A lone methionine sits among alanines, valines and leucines at the binding site of the target, a GYD domain-containing protein from a SAR202 cluster bacterium. The site is mostly helical, with charged residues in the bordering loops.

Target sequence: MPRFILELAPSNGFYKSLVDNPRDRMTELAPVMQQAGLTWEQRYYVVGENKLIDIVSGDSDAVQALLLAVMSSPGFASATCRQITTSAETVPILQRAKESSFRPPSSS

The binder is a nanobody, which starts as: QVQLVESGGGLVQVGGSLRLSCVVSGSTFLGFFLGWYRQAPGKRREMVADIVFGEYIEYAGSVKGRFTISRDNAKKTSYLQMNNVKPEDTGVYYCRLFIRYFYWGQGTQVTVSS

Backbone model:
Amino acid sequence: MPRFILELAPSNGFYKSLVDNPRDRMTELAPVMQQAGLTWEQRYYVVGENKLIDIVSGDSDAVQALLLAVMSSPGFASATCRQITTSAETVPILQRAKESSFRPPSSS
Amino acid sequence: QVQLVESGGGLVQVGGSLRLSCVVSGSTFLGFFLGWYRQAPGKRREMVADIVFGEYIEYAGSVKGRFTISRDNAKKTSYLQMNNVKPEDTGVYYCRLFIRYFYWGQGTQVTVSS
């Protein structure tokens, strides 16, 4: 299942809401994410920046639906989304590259 | 499998009040968006009120201060309290849930009479 890194810039009282009522939003939204066909691996707050990092996996339609909801939300000013792979996930990709590598002519 | 059933529509006098209900089944209820849309005859369907990520509330400018969206998580029910209704509030009101796909209810008619 494809994995993505989302970088979000919160807006409009995101931090105020959590400072006023400290809680783990991952716990609150986990059932919604699962029903959307998404696995939410982890959320990181970037210390010193107005940025959150979410690691999620799901098919492209599910991730796009999430991204569109985030971009439409008053809680976030911006979002970027990029596909990522772990070291282990990358091994079969490397194997495919090895199998399709160009073989130059033997005359030098 | 996901079903949304609206109720509470009907005839209401100008300046009166009405409360709409939407019961959600077959899902976790909240979604990325859970809210209300309406469609007047000959017009496009428009957003009325929305709860975004279960926390952020948005209203259409034409209803702000008059309508209130709320929810009861235990009953998996969204409410739209319509106060000080106007003739332009006449239309079919639809409940909408967005998780991965949009899910719509069948709609409930609201008619504002003078």

None of these binders has been made or assayed, so all structures and binding effects are predictions. Numbering runs sequentially along each chain and follows no antibody scheme.

In the starting model, the binder's CDR1 loop lies against the target helices carrying M33 and A69. CDR2 reaches the region around the target's P74, and CDR3 meets the target's A36, D59 and A65. Each round makes substitutions in the parent, the best design so far, and is judged against it.

## Round 1: Position 32

F to I at position 32, in CDR1, is predicted to weaken binding greatly. The parent's ring spans two target helices, touching V32, M33 and A36 on one and L66 and A69 on the other. The variant cannot be placed reliably, but a shorter, branched side chain plausibly fails to bridge that gap.

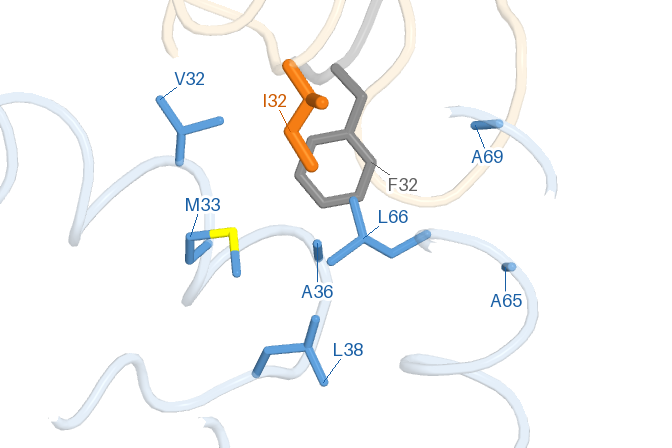
F to I at position 32, with the old side chain gray, the new one orange and target residues, including M33, L66 and A69, blue. In every panel, a dashed line is a polar contact in that particular model; the discussion ignores those that don't recur across predictions.

## Round 2: Positions 33, 56 and 99

This round combines F to G at position 33, Y to W at position 56 and I to N at position 99, and it underperforms badly in silico. In the parent, F33 rests on the target's A69 and S72, Y56 on its P74 and G75, and I99 on its Q35 and A36. No dependable model of the new complex emerges, and with all three loops altered, no one substitution can be blamed.

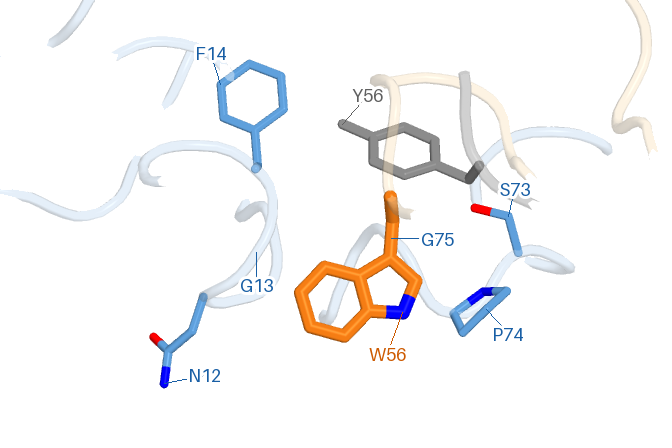
Y to W at position 56, near the target's F14, P74 and G75.

## Round 3: Positions 31, 53 and 58

Together, G to A at position 31, F to V at position 53 and E to M at position 58 are predicted to weaken binding. Of the three, F53 in CDR2 has most to lose, since it nestles among the target's L66, A69, V70, S73 and F76. Valine may leave that space underfilled, though the new contacts are uncertain and its effect is not isolated.

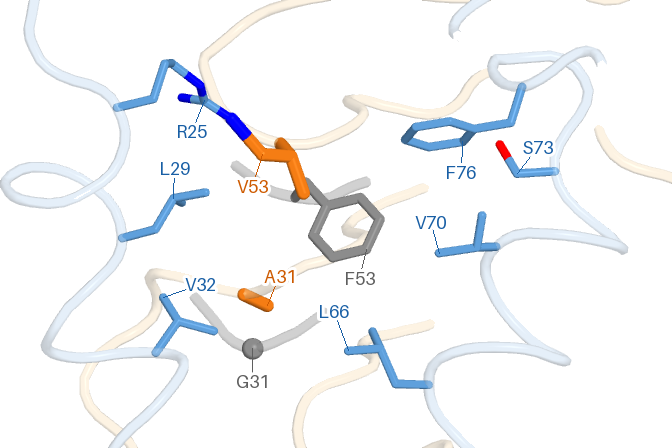
F to V at position 53 and G to A at position 31, with the target's V32, L66 and F76.

## Round 4: Positions 28, 32 and 52

With T to S at position 28, F to D at position 32 and V to S at position 52, the design underperforms by a wide margin in silico. The parent's T28 hydrogen-bonds to the target's Q35, and its V52 leans on the target's S73 and P74. The variant's placement is unresolved. All three substitutions remove nonpolar surface, and aspartate probably pays a further price for bringing charge between greasy helices.

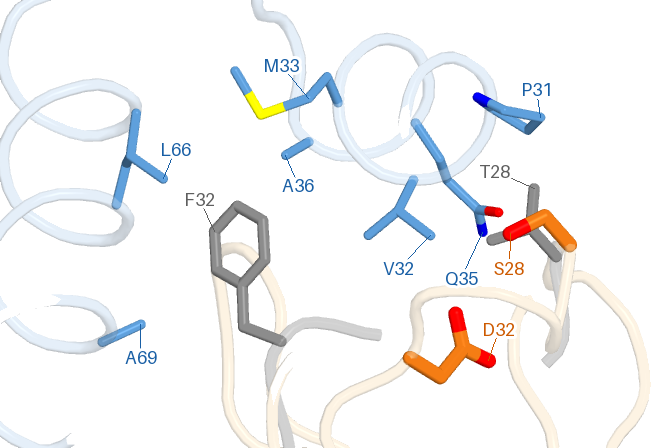
F to D at position 32 and T to S at position 28, overlaid on the parent's pose beside the target's M33, Q35 and L66.

## Round 5: Position 32

F to L at position 32 underperforms in silico. Leucine keeps the target's V32 and M33 but loses its A36, L66 and A69, and the binder shifts. The binder's T28 gives up its hydrogen bonds to the target's Q35, while the binder's S27 gains one and its F29 meets the target's P31 and V32. Hydrophobicity alone seems insufficient here without the reach to touch both helices.

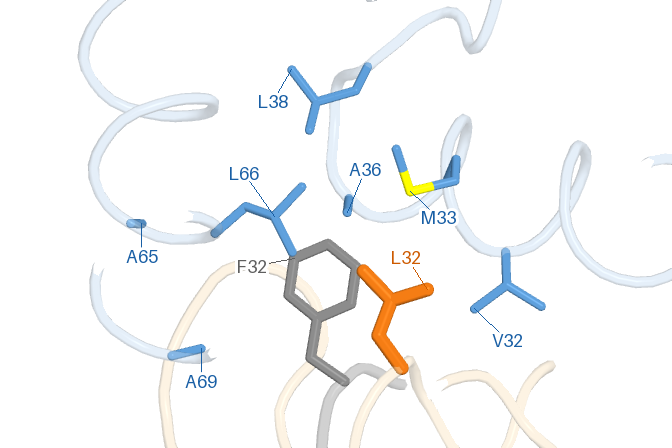
F to L at position 32, among the target's V32, M33, L66 and A69.

## Round 6: Positions 33, 56 and 99

The combination of F to Y at position 33, Y to S at position 56 and I to A at position 99 is predicted to weaken binding sharply. The modelled arrangement is too uncertain to read. Serine and alanine would cover less of the target around P74 and A36, and tyrosine adds a hydroxyl near the target's A69, but these possible costs cannot be separated.

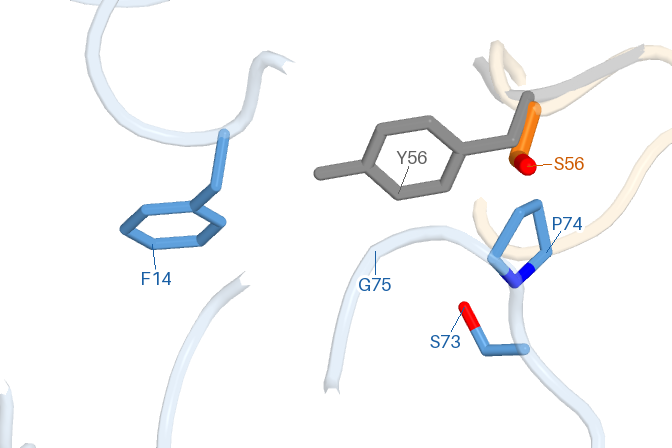
Y to S at position 56, superposed on the parent's pose near the target's P74 and G75.

## Round 7: Position 30

L to D at position 30, in CDR1, underperforms heavily in silico. The leucine only grazes the target's V32 and the variant has no trustworthy pose, so contacts do not explain the loss. Aspartate may disturb the loop's shape.

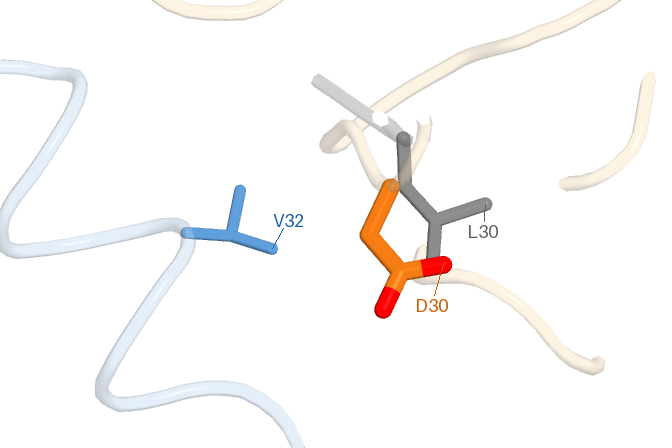
L to D at position 30, beside the target's V32.

## Round 8: Position 32

Binding is predicted to weaken greatly with F to R at position 32. Arginine is long, but it brings a charged tip to the nonpolar patch around the target's M33 and L66. No clear binding mode appears, perhaps because stripping water from that charge costs too much.

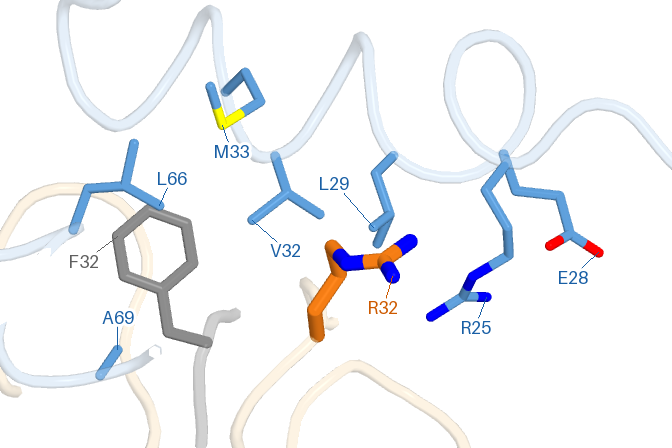
F to R at position 32, laid onto the parent's pose among the target's L29, V32, M33 and L66.

## Round 9: Position 100

In CDR3, R to L at position 100 strongly underperforms in silico. The arginine lies along the target's A36 and A62 and forms a salt bridge with its D59. Leucine's contacts are uncertain, but it cannot pair with an acid, which suggests that charge matters at this edge of the site.

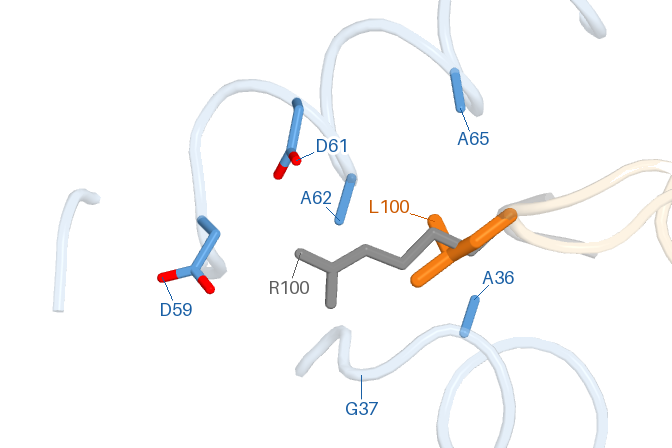
R to L at position 100, with the target's A36, D59 and A62.

## Round 10: Position 53

F to Y at position 53 is predicted to weaken binding. The substitution adds only a hydroxyl to a ring surrounded by the target's L66, V70 and F76. That rigid extension may crowd the pocket or lack a well-placed partner, although the variant yields no model firm enough to tell.

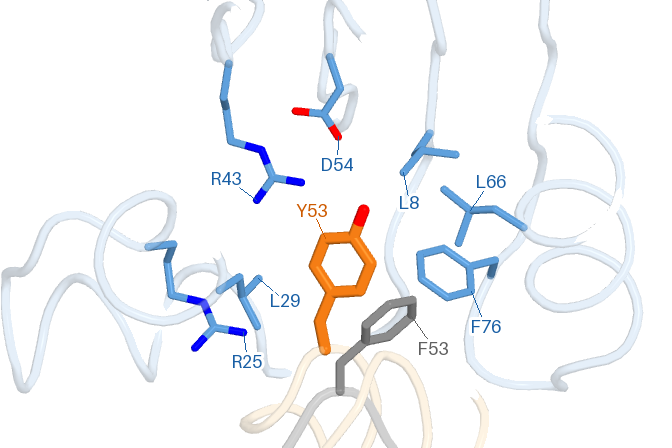
F to Y at position 53, near the target's L29, R43, L66 and F76.

## Round 11: Positions 31, 32 and 53

A design carrying G to R at position 31, F to I at position 32 and F to V at position 53 underperforms severely in silico. It loses both rings that cover the target's L66 and A69 and finds no convincing placement. The isoleucine alone causes a large loss in round 1, so little can be learned about the other two substitutions.

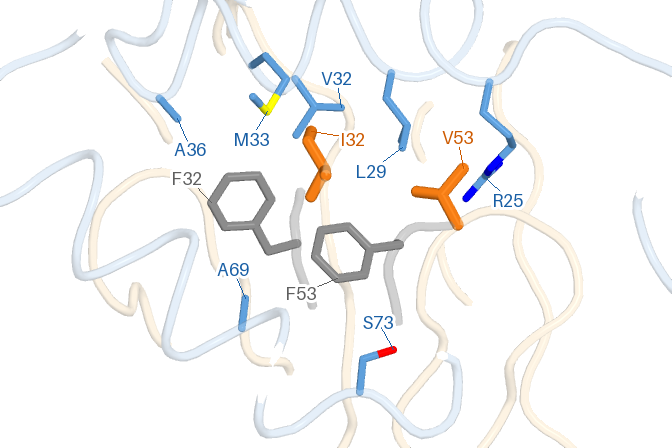
F to V at position 53 and F to I at position 32, overlaid on the parent's pose with the target's L29, M33 and A69.

## Round 12: Positions 27, 33 and 56

A design carrying S to G at position 27, F to L at position 33 and Y to W at position 56 outperforms the parent in silico. All three substitutions are carried forward into the new parent.

W56 keeps the target's P74 and G75 and extends to its F14 and F76, as suits a broader ring. L33 makes less contact than the phenylalanine it replaces, and G27, like the serine, only brushes the target's Q35. Elsewhere, I99 gains the target's V32, while T28 loses its packing against the target's Q35. Tryptophan is a tempting explanation, but it is not isolated, and round 2 includes it with different partners and the opposite result.

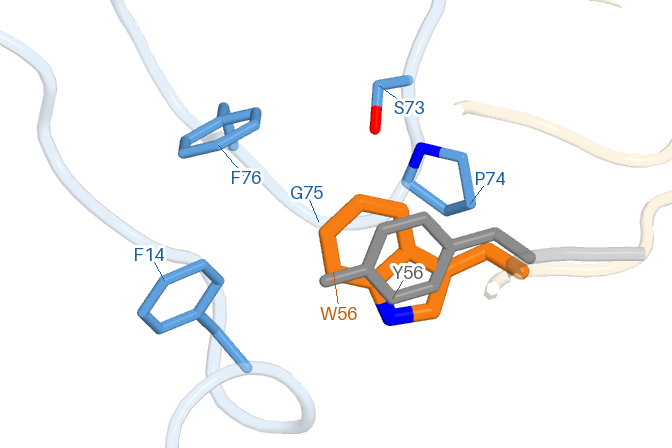
Y to W at position 56, with the target's F14, P74, G75 and F76.

## Round 13: Position 53

F to E at position 53 leaves predicted binding about unchanged, and the parent stays. Glutamate retains the backbone hydrogen bond to the target's R25 and contact with its L29. It trades the target's L66, A69, V70 and S73 for F76 and a salt bridge with R43, while nearby packing rearranges. The charge pair plausibly offsets the lost nonpolar contact, giving this pocket a second way to be filled.

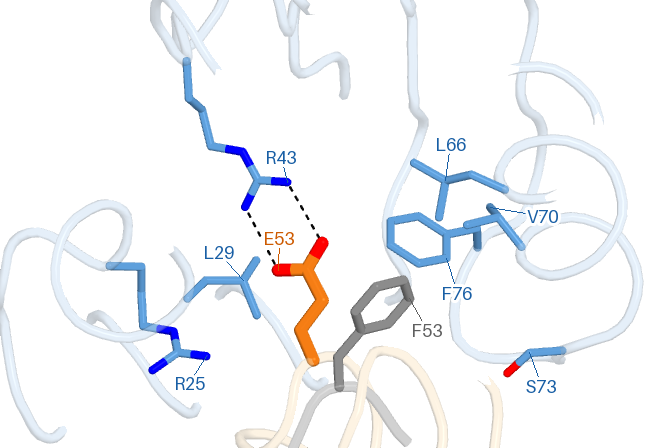
F to E at position 53, among the target's R25, L29, R43 and F76.

## Round 14: Position 98

F to I at position 98, in CDR3, is predicted to weaken binding substantially. The parent's ring sits against the target's A65, whereas the variant cannot be positioned with confidence. Isoleucine branches right next to the backbone, which may fit poorly against the helix or distort the loop.

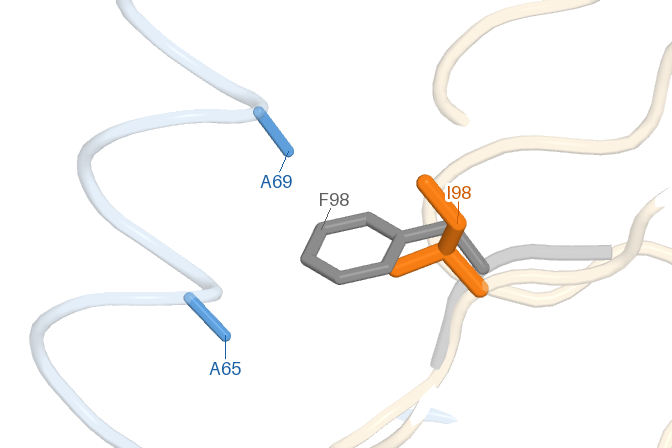
F to I at position 98, facing the target's A65 and A69.

## Round 15: Positions 32, 100 and 101

Here F to L at position 32 joins R to M at position 100 and Y to V at position 101, and the result underperforms badly in silico. In this parent, R100 pairs with the target's D59 and D61, which neutral methionine cannot do, while Y101 hardly meets the target. The new contacts are unknown, but rounds 5 and 9 cast suspicion on the first two substitutions.

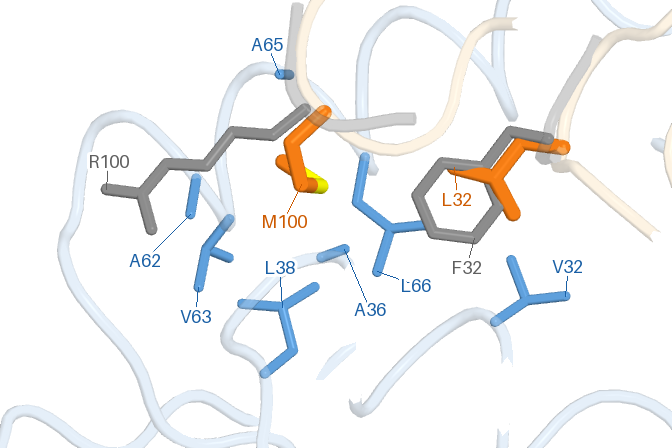
R to M at position 100 and F to L at position 32, near the target's A36, A62 and L66.

## Round 16: Positions 26, 55 and 58

G to I at position 26, E to G at position 55 and E to K at position 58 are jointly predicted to weaken binding greatly. The parent's E55 hydrogen-bonds to the target's S17 and forms a salt bridge with its R23, and glycine has no side chain for either job. Without a reliable pose, added bulk near the target's Q35 or reversed charge near its P74 could also be responsible.

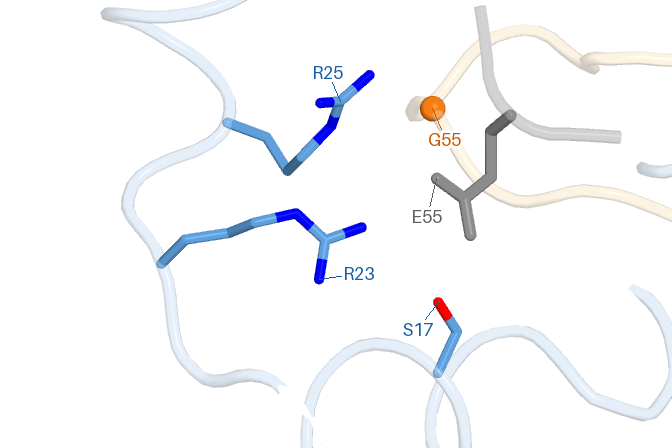
E to G at position 55, with the target's S17, R23 and R25.

## Round 17: Position 98

F to L at position 98 is predicted to strengthen binding, and this variant becomes the parent. Leucine still touches the target's A65, and now the binder's F32 does too. L33 gains the target's A69, W56 exchanges the target's F76 for G13, and V52 loses the target's P74. A smaller side chain may let its neighbours settle against the helix. The contrast with isoleucine suggests that shape also counts, since leucine branches one carbon farther from the backbone.

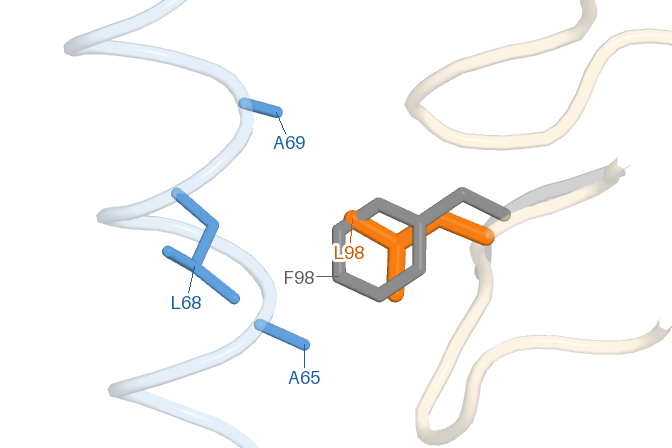
F to L at position 98, facing the target's A65, L68 and A69.

## Round 18: Position 31

G to I at position 31 underperforms by a large margin in silico. The glycine scarcely contacts the target's V32 and the variant's placement is doubtful, so contacts offer no explanation. CDR1 may need a small or flexible residue here, which would also fit rounds 3 and 11.

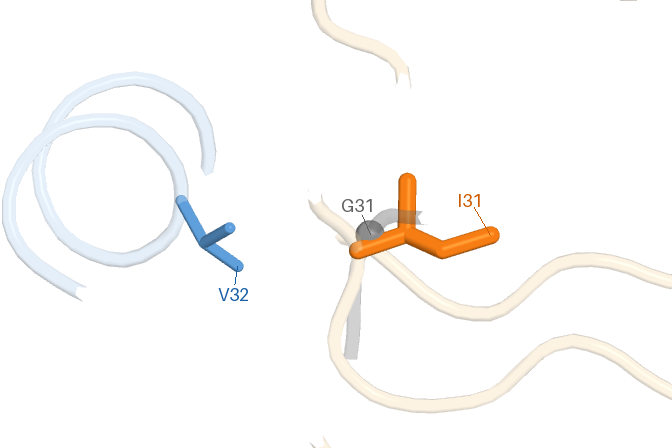
G to I at position 31, beside the target's V32.

## Round 19: Positions 28, 33 and 102

Combining T to S at position 28, L to V at position 33 and F to L at position 102 is predicted to weaken binding sharply. S28 keeps the backbone hydrogen bond to the target's Q35 but loses the side-chain one, along with contact with the target's P31. The binder's V33 still meets the target's A69, while L102 lets go of the target's L68.

Elsewhere, L98 leaves the target's A65, and R100 loses a hydrogen bond to the backbone of the target's A36 while gaining a salt bridge with its D61. Several small losses may add up, with no single substitution shown to be the cause.

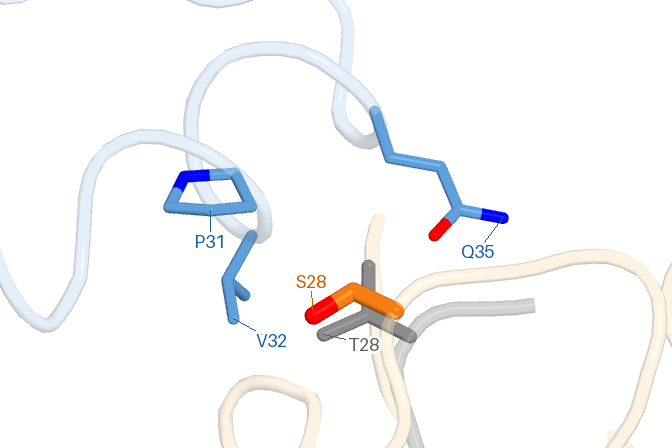
T to S at position 28, with the target's P31, V32 and Q35.

## The resulting design

The best design comes from round 17 and far outperforms the start in silico, with a moderately confident predicted interface. It carries S to G at position 27, F to L at position 33, Y to W at position 56 and F to L at position 98.

Final sequence: QVQLVESGGGLVQVGGSLRLSCVVSGGTFLGFLLGWYRQAPGKRREMVADIVFGEWIEYAGSVKGRFTISRDNAKKTSYLQMNNVKPEDTGVYYCRLLIRYFYWGQGTQVTVSS

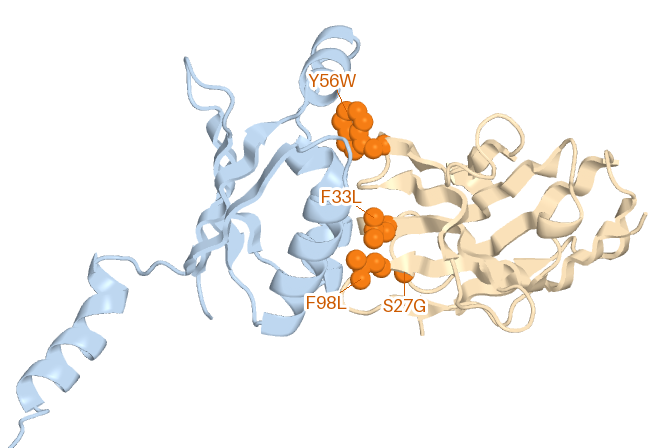
The whole final complex, with the target pale blue, the binder pale orange and side chains that differ from the start as orange spheres.

The predictions favor a nonpolar centre built on the binder's F32, which spans the target helices bearing M33 and A69 and does better than every replacement tried. Beside it, they prefer leucine at position 98 to phenylalanine or isoleucine. Position 53 accepts phenylalanine for packing or, about equally, glutamate paired with the target's R43, while tyrosine fares worse. Tryptophan at position 56, over the target's F14 and P74, is favored in company with the binder's G27 and L33.

Around that centre, the favored design keeps its polar anchors: T28 to the target's Q35, E55 to its S17 and R23, and R100 to its D59, though only the arginine is examined alone. The predictions argue against a smaller or charged residue at position 32, aspartate at 30, bulk at 31, isoleucine at 98 and loss of the positive charge at 100.